# Nanobody edits against a Sphingomonas head-tail connector protein

The target was a head-tail connector protein from Sphingomonas.

Target sequence: MTELVALSDIKNDLGLDPGATDQDARIKRLIKAARRSVEKRIGYSVVGDEPTIPVDDIDVVRQAICLIVATWFALPEGVSVDGRAGSAELPLGVSWLLDPVAKWAED

Starting nanobody, numbered sequentially along the chain: QVQLVESGGGLVQAGGSLRLSCAASGSTSRLKNVGWYRQAPGKQRELVAAIFGRDIIGYADSVKGRFTLSRDNAKNTVYLQMNSLKPEDTAVYYCNVLYLGDYWGQGTQVTVSS

Predicted starting complex, target first:
Amino acid sequence: MTELVALSDIKNDLGLDPGATDQDARIKRLIKAARRSVEKRIGYSVVGDEPTIPVDDIDVVRQAICLIVATWFALPEGVSVDGRAGSAELPLGVSWLLDPVAKWAED
Amino acid sequence: QVQLVESGGGLVQAGGSLRLSCAASGSTSRLKNVGWYRQAPGKQRELVAAIFGRDIIGYADSVKGRFTLSRDNAKNTVYLQMNSLKPEDTAVYYCNVLYLGDYWGQGTQVTVSS
Repeated sequence: MTELVALSDIKNDLGLDPGATDQDARIKRLIKAARRSVEKRIGYSVVGDEPTIPVDDIDVVRQAICLIVATWFALPEGVSVDGRAGSAELPLGVSWLLDPVAKWAED
Repeated sequence: QVQLVESGGGLVQAGGSLRLSCAASGSTSRLKNVGWYRQAPGKQRELVAAIFGRDIIGYADSVKGRFTLSRDNAKNTVYLQMNSLKPEDTAVYYCNVLYLGDYWGQGTQVTVSS
């Protein structure tokens, strides 16, 4: 299954060296998690043999996934570990991208 | 390290206009995902306008129709044109990347008098 957002696109957005692979596994996990979170939020699937997302909304969803991944990637940096279970709110701009394309918003 | 510098704030009367500038130095890839934020005293910082990727622009409901965001790639600068300003728009305005970063500049003060 091919993700809507490529690893190389995320590395480019973050300014990471394309040849440095030490963060690849982490970024791949974040891409998958972000895509699944977005799918739950908007009510459409975006990957697989028959994705249900309207074609015109793909670019907006791609940008939302990119933004979420970048946000989650940055969170461990400078954060004090105090033993709490981590929870991260989505960036403020994500709702601006996703609310208009959510299944129930257009019905 | 991303370096974004805000300028263009000032004191204006209600109904007036200001144009804020967000100039980037060094690498230009950061201009693809840039937002303007504002913070009034005692309030949380809020996102007011943003460019997502190449050409998707969004605005907070409180500023739609009054604020216009634009990008000049040749000058490595993002502009926020603020028209029909209200006292409620009084705040320090910051530009920054859209994902949660650890650096904020000094910002630029916008004060709207009634």

Nobody measured binding here; all structures and outcomes were computed predictions.

## The CDR3 and CDR2 contacts

With p.Leu98Ile + p.Leu100Phe, the binder was predicted to hold the target less tightly. In CDR3, Leu98 had rested on target Leu67, while Leu100 only grazed target Ala74. The variant could not be placed reliably, so any harm from earlier side-chain branching or a bulky ring remained a guess. The starting sequence stayed the incumbent.

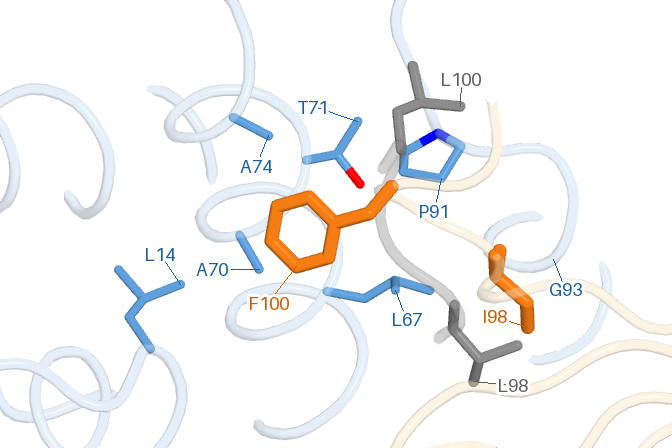
p.Leu98Ile + p.Leu100Phe near target Leu67 and Ala74, with old side chains gray, new ones orange and target residues blue. Only one of the repeated predictions is pictured each time, with dashes for its possible hydrogen bonds; the text counts only contacts that most of the models share.

Basically, p.Gly58Arg + p.Tyr99Trp pushed predicted binding sharply upward. In CDR2, Arg58 packed against target Trp96, which glycine had hardly reached, although binder Phe52 lost its own contact there. Trp99 kept tyrosine's contacts with target Ala70 and Thr71. Arginine's long chain and tryptophan's broad ring could both have buried more surface. Both edits went into the new incumbent.

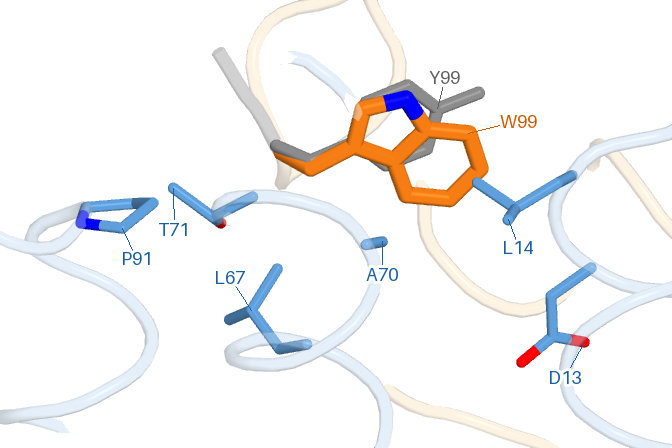
p.Tyr99Trp with target Asp13, Leu14, Leu67, Ala70 and Thr71.

All told, the p.Phe52Trp + p.Ile56Tyr variant was expected to bind far more weakly. In CDR2, Phe52 had sat against target Gln63, Leu67, Gly93 and Leu97, and Ile56 against target Asp59, Val60 and Gln63. Two larger rings may have overcrowded this patch, but no dependable pose emerged to show it.

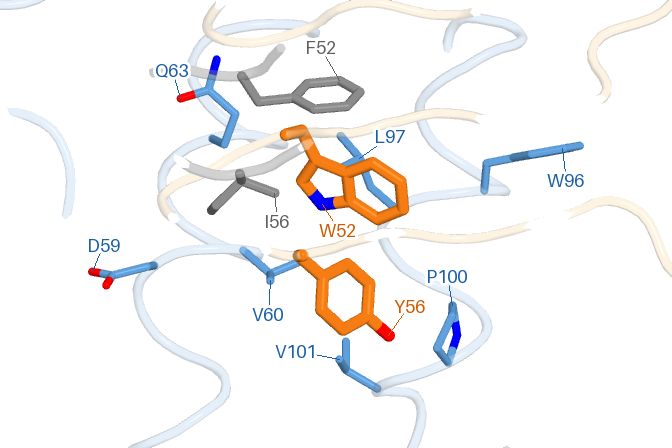
p.Phe52Trp + p.Ile56Tyr with target Asp59, Val60, Gln63, Trp96 and Leu97.

## CDR1 and the neighbouring loops

Predicted affinity after p.Lys32Asn + p.Leu100Met: improved. CDR1's Lys32 had formed a salt bridge with target Asp13 at the start, but in the incumbent it only brushed target Asn12 and Asp13, as did its replacement. Neither residue at binder position 100 held a steady contact, and binder Ala50 stopped packing on target Trp96. The contacts did not explain the gain. This design became the incumbent.

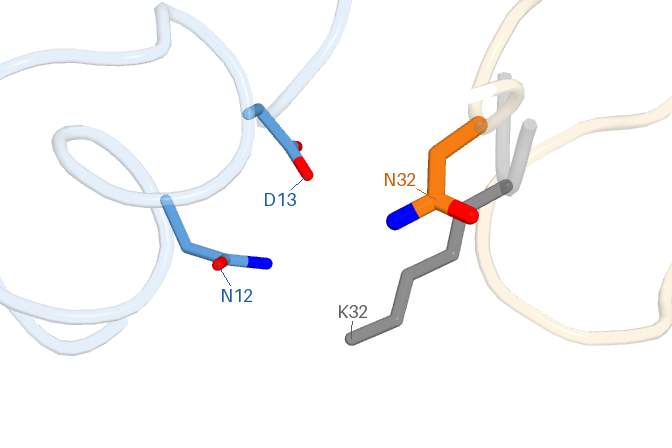
p.Lys32Asn beside target Asn12 and Asp13.

Honestly, the p.Phe52Gln + p.Arg58Tyr mutant looked like a big step backward in the predictions. It put a polar amide where a ring had met target Leu67 and Leu97, and a rigid ring where arginine had met target Trp96. Lost hydrophobic packing was a plausible cause, though the new pose was uncertain.

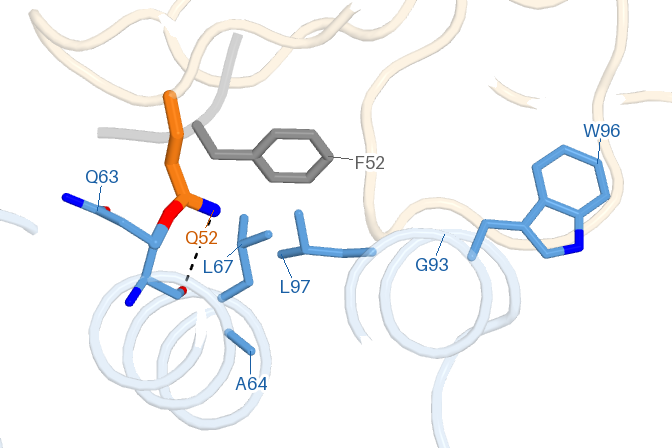
p.Phe52Gln among target Gln63, Leu67, Gly93 and Leu97.

With p.Arg30Asn + p.Trp99Leu, the modelled binder gripped the target much less tightly. CDR1 lost Arg30's hydrogen bond to target Asn12. Trp99 had spanned target Asp13, Leu14, Leu67, Ala70 and Thr71, whereas leucine reached only the last two. Binder Phe52 also left target Gln63, and binder Ile56 left target Asp59. Both replacements probably lacked reach, and the incumbent stood.

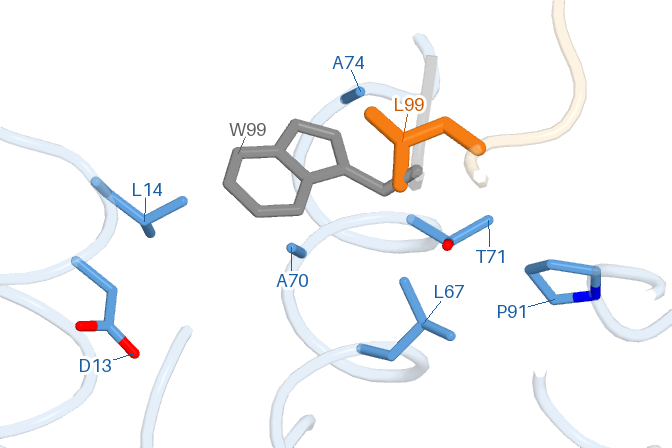
p.Trp99Leu with target Asp13, Leu14, Leu67, Ala70 and Thr71.

Basically, p.Phe52Gly + p.Leu98Val drove computed binding steeply downward. Glycine removed the ring entirely, and valine shortened a side chain that only skimmed target Leu67 and Pro91. An empty space at binder position 52 seemed the likelier problem, but there was no trustworthy pose to check.

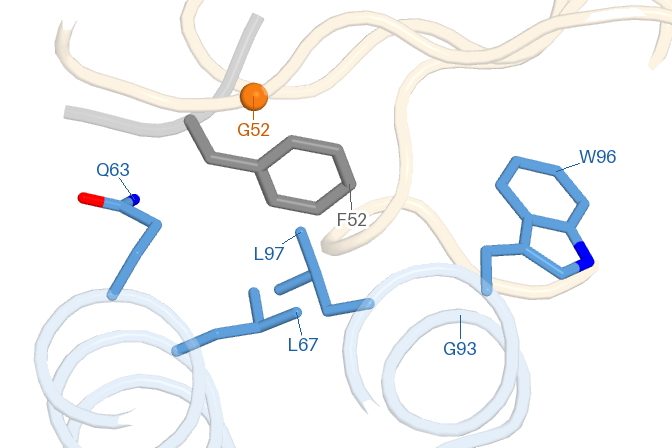
p.Phe52Gly with target Gln63, Leu67, Gly93 and Leu97.

All told, the p.Asn32Ser + p.Gly53Glu variant was predicted to bind much more weakly. Ser32 made no steady contact. In CDR2, Glu53 kept glycine's backbone hydrogen bond to target Gln63 and added packing there. Binder Arg54 gained a salt bridge with target Asp59, and binder Ala50 regained target Trp96. However, Phe52 came off target Gln63 and Leu67, and Ile56 off target Asp59, suggesting that the loop had traded away better contacts than it gained.

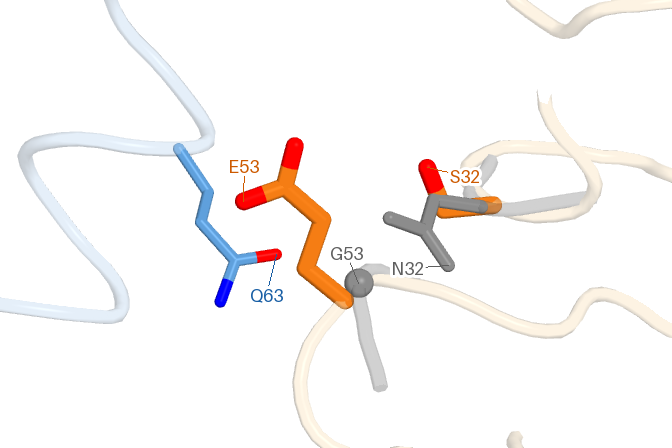
p.Asn32Ser + p.Gly53Glu with target Gln63, the old binder overlaid on the new pose.

## Around target Gln63 and Trp96

Expected affinity after p.Ile56Gln + p.Arg58Trp: greatly reduced. Glutamine made the side chain facing target Val60 polar, and tryptophan placed a bulky ring where a flexible chain had lain on target Trp96. Either could have spoiled the fit, and the modelling gave no convincing pose.

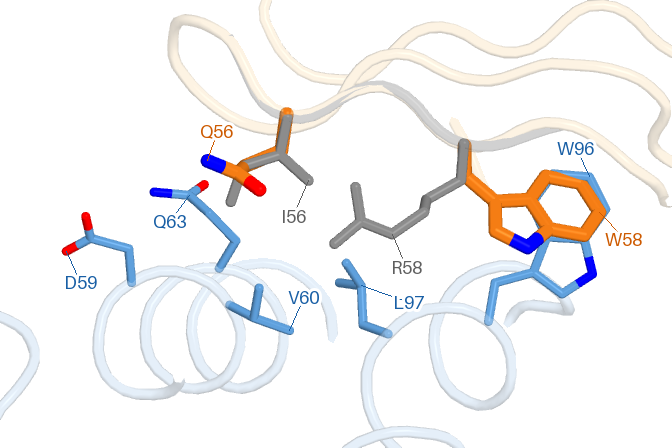
p.Ile56Gln + p.Arg58Trp overlaid on the earlier design's pose, with target Asp59, Val60, Gln63 and Trp96.

Honestly, the p.Gly53Thr + p.Tyr59Arg mutant looked like a major setback for predicted binding. Gly53 had bonded to target Gln63 through its backbone, while CDR2's Tyr59 had only grazed target Trp96. Branched threonine tolerates fewer backbone shapes than glycine and may have distorted the loop, but the variant's placement was unreliable.

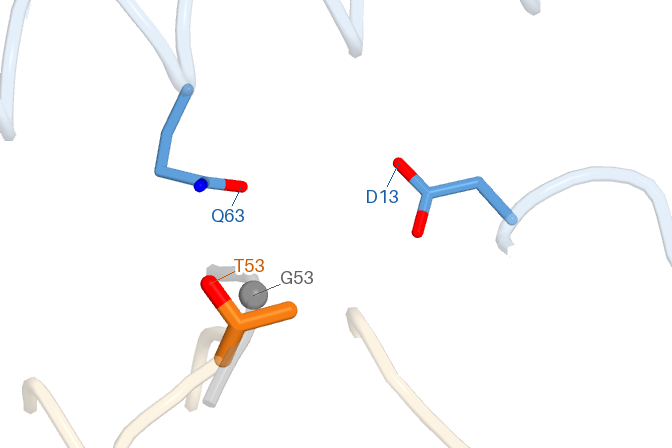
p.Gly53Thr overlaid on the earlier design's pose, with target Asp13 and Gln63.

With p.Phe52Met + p.Tyr59Asp, the binder appeared to bind less tightly in the model. Met52 kept target Gly93 and Leu97 but missed Gln63 and Leu67, and binder Ile56 lost target Asp59. The new aspartate was as marginal against target Trp96 as tyrosine had been. Methionine seemed to supply the hydrophobicity without the ring's breadth.

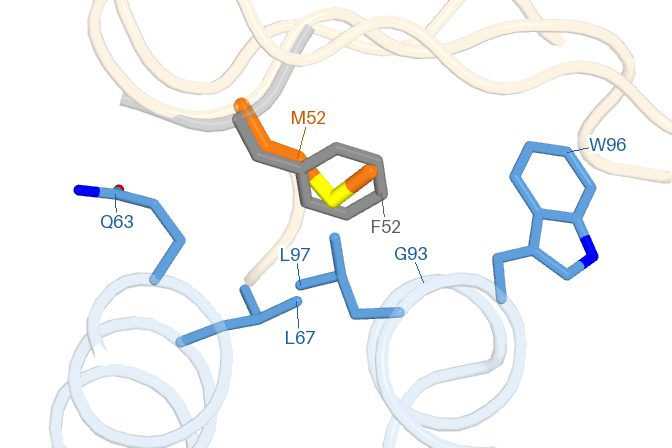
p.Phe52Met with target Gln63, Leu67, Gly93 and Leu97.

Basically, p.Asn32Arg + p.Arg58Lys left predicted binding about where it was. Arg32 formed a salt bridge with target Asp13, and Lys58 packed on target Trp96 and Leu97. Lysine, also long and positive, looked a reasonable stand-in for arginine, although the two edits could have offset each other. The incumbent was retained.

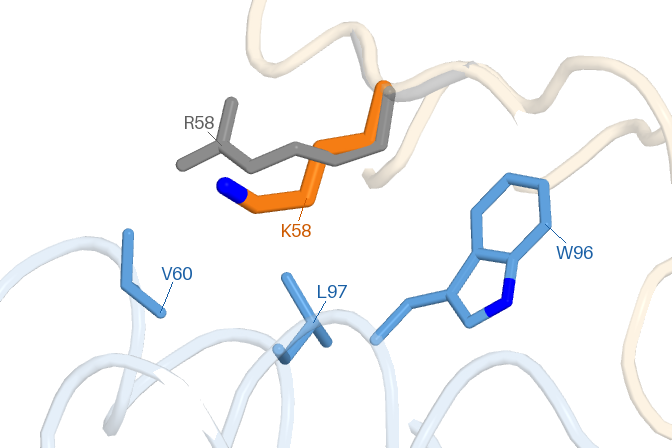
p.Arg58Lys against target Val60, Trp96 and Leu97.

All told, the p.Arg58Ala + p.Leu98Tyr variant came out far weaker in the predictions. Alanine removed most of the chain that had covered target Trp96, while tyrosine added bulk near target Leu67 and Pro91. Lost packing and crowding were both possible, with no credible pose to separate them.

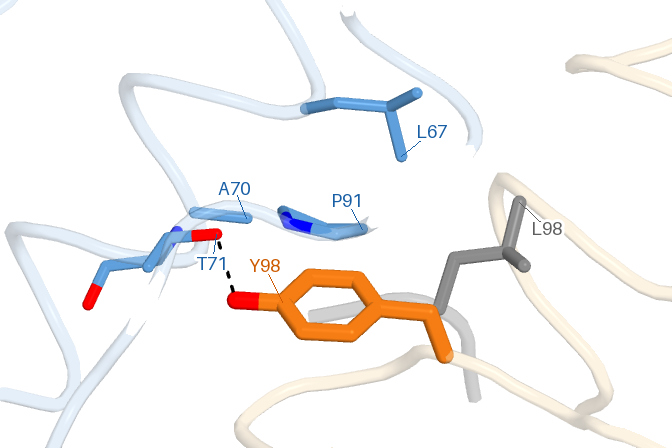
p.Leu98Tyr near target Leu67, Ala70, Thr71 and Pro91.

## Binder position 53 and its surroundings

Modelled affinity after p.Gly53Ser + p.Tyr59Glu: much reduced. Serine added a small side chain at the backbone contact with target Gln63, and glutamate replaced the ring near target Trp96 with a negative charge. The pose was too uncertain to assign a cause.

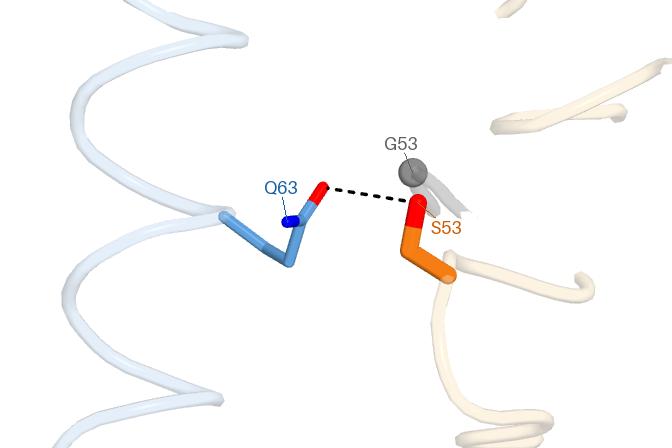
p.Gly53Ser beside target Gln63.

Honestly, the p.Gly53Leu + p.Tyr59Val mutant looked like a long step backward for computed binding. Leu53 packed on target Gln63 but lost the backbone hydrogen bond, while Val59 still hardly touched target Trp96. The binder again gained the Arg54 salt bridge and Ala50 packing, while Phe52 lost target Leu67 and Ile56 lost target Asp59. As with glutamate, a side chain at 53 seemed to reseat CDR2.

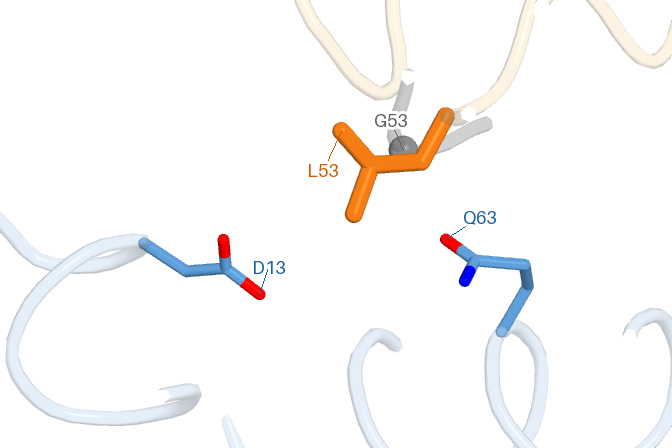
p.Gly53Leu with target Asp13 and Gln63.

With p.Asn32Lys + p.Gly53Ser, the binder was expected to hold on far less tightly. Lys32 hydrogen-bonded to target Asn12, Ser53 did so to target Gln63, and binder Ala50 packed on target Trp96. Only Ile56's contact with target Asp59 disappeared, which hardly explained so large a drop. Since earlier incumbents had carried Lys32, suspicion fell mainly on losing glycine.

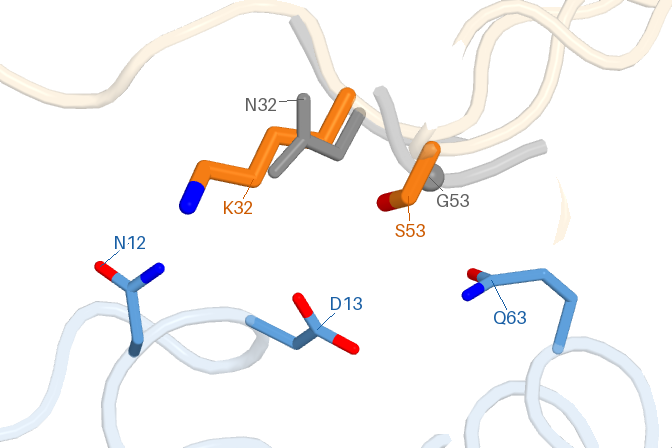
p.Asn32Lys + p.Gly53Ser with target Asn12, Asp13 and Gln63.

Basically, p.Asn33Gln + p.Gly53Phe sent predicted binding a long way down. CDR1's Asn33 had brushed target Asp13 and Gln63; the longer glutamine packed on target Leu67 and hydrogen-bonded to its backbone. Phe53 kept the backbone bond to target Gln63 and packed there, and binder Ala50 met target Trp96. But Phe52 lost target Leu67, Trp99 lost target Leu14, and binder Arg54 approached target Arg62, a like charge. Those costs presumably outweighed the gains.

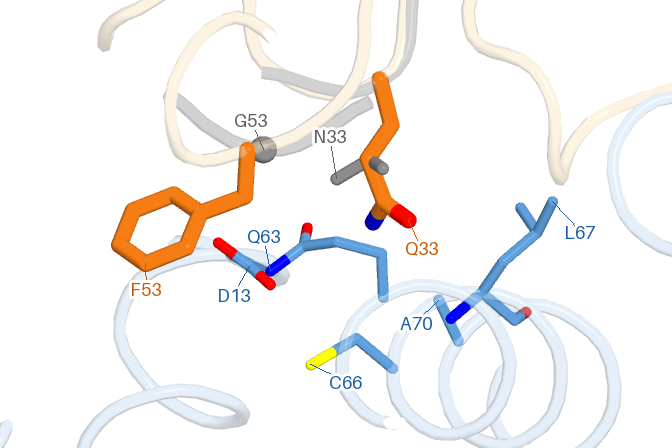
p.Asn33Gln + p.Gly53Phe with target Asp13, Gln63 and Leu67.

## The whole interface

The best design carried p.Lys32Asn + p.Gly58Arg + p.Tyr99Trp + p.Leu100Met. It was predicted to bind far better than the start, with moderate confidence in its interface.

Final sequence: QVQLVESGGGLVQAGGSLRLSCAASGSTSRLNNVGWYRQAPGKQRELVAAIFGRDIIRYADSVKGRFTLSRDNAKNTVYLQMNSLKPEDTAVYYCNVLWMGDYWGQGTQVTVSS

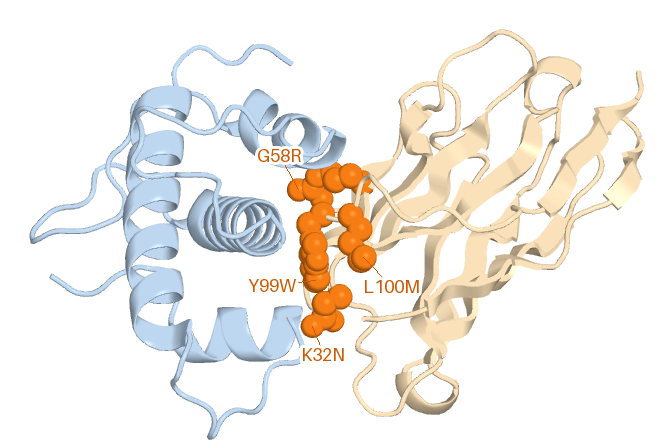
The final complex, with the target pale blue, the binder pale orange and side chains that differ from the start as orange spheres.

Every edit came paired with another, so preferences at single positions were inferences. The predictions favored broad aromatic rings at two sites on this largely helical surface: binder Phe52 against target Gln63, Leu67, Gly93 and Leu97, and binder Trp99 across target Asp13, Leu14, Leu67, Ala70 and Thr71. They also favored a long, positive side chain, arginine or lysine, at binder position 58 over target Trp96.

Around these, the favored design kept hydrophobic Ile56 against target Asp59, Val60 and Gln63, and Arg30 hydrogen-bonded to target Asn12. Framework Leu47 covered target Leu92 and Trp96, and framework Ala60 also met Trp96, though neither was varied. Glycine was preferred at binder position 53, with its backbone bonded to target Gln63.

The predictions argued against any of the side chains tried at binder position 53, against replacing Phe52, and against rings or alanine at 58. Designs that changed binder Ile56, Tyr59 or Leu98 also fared worse, although partner edits may have been responsible. Extra salt bridges and hydrogen bonds brought no predicted advantage when the existing packing slipped.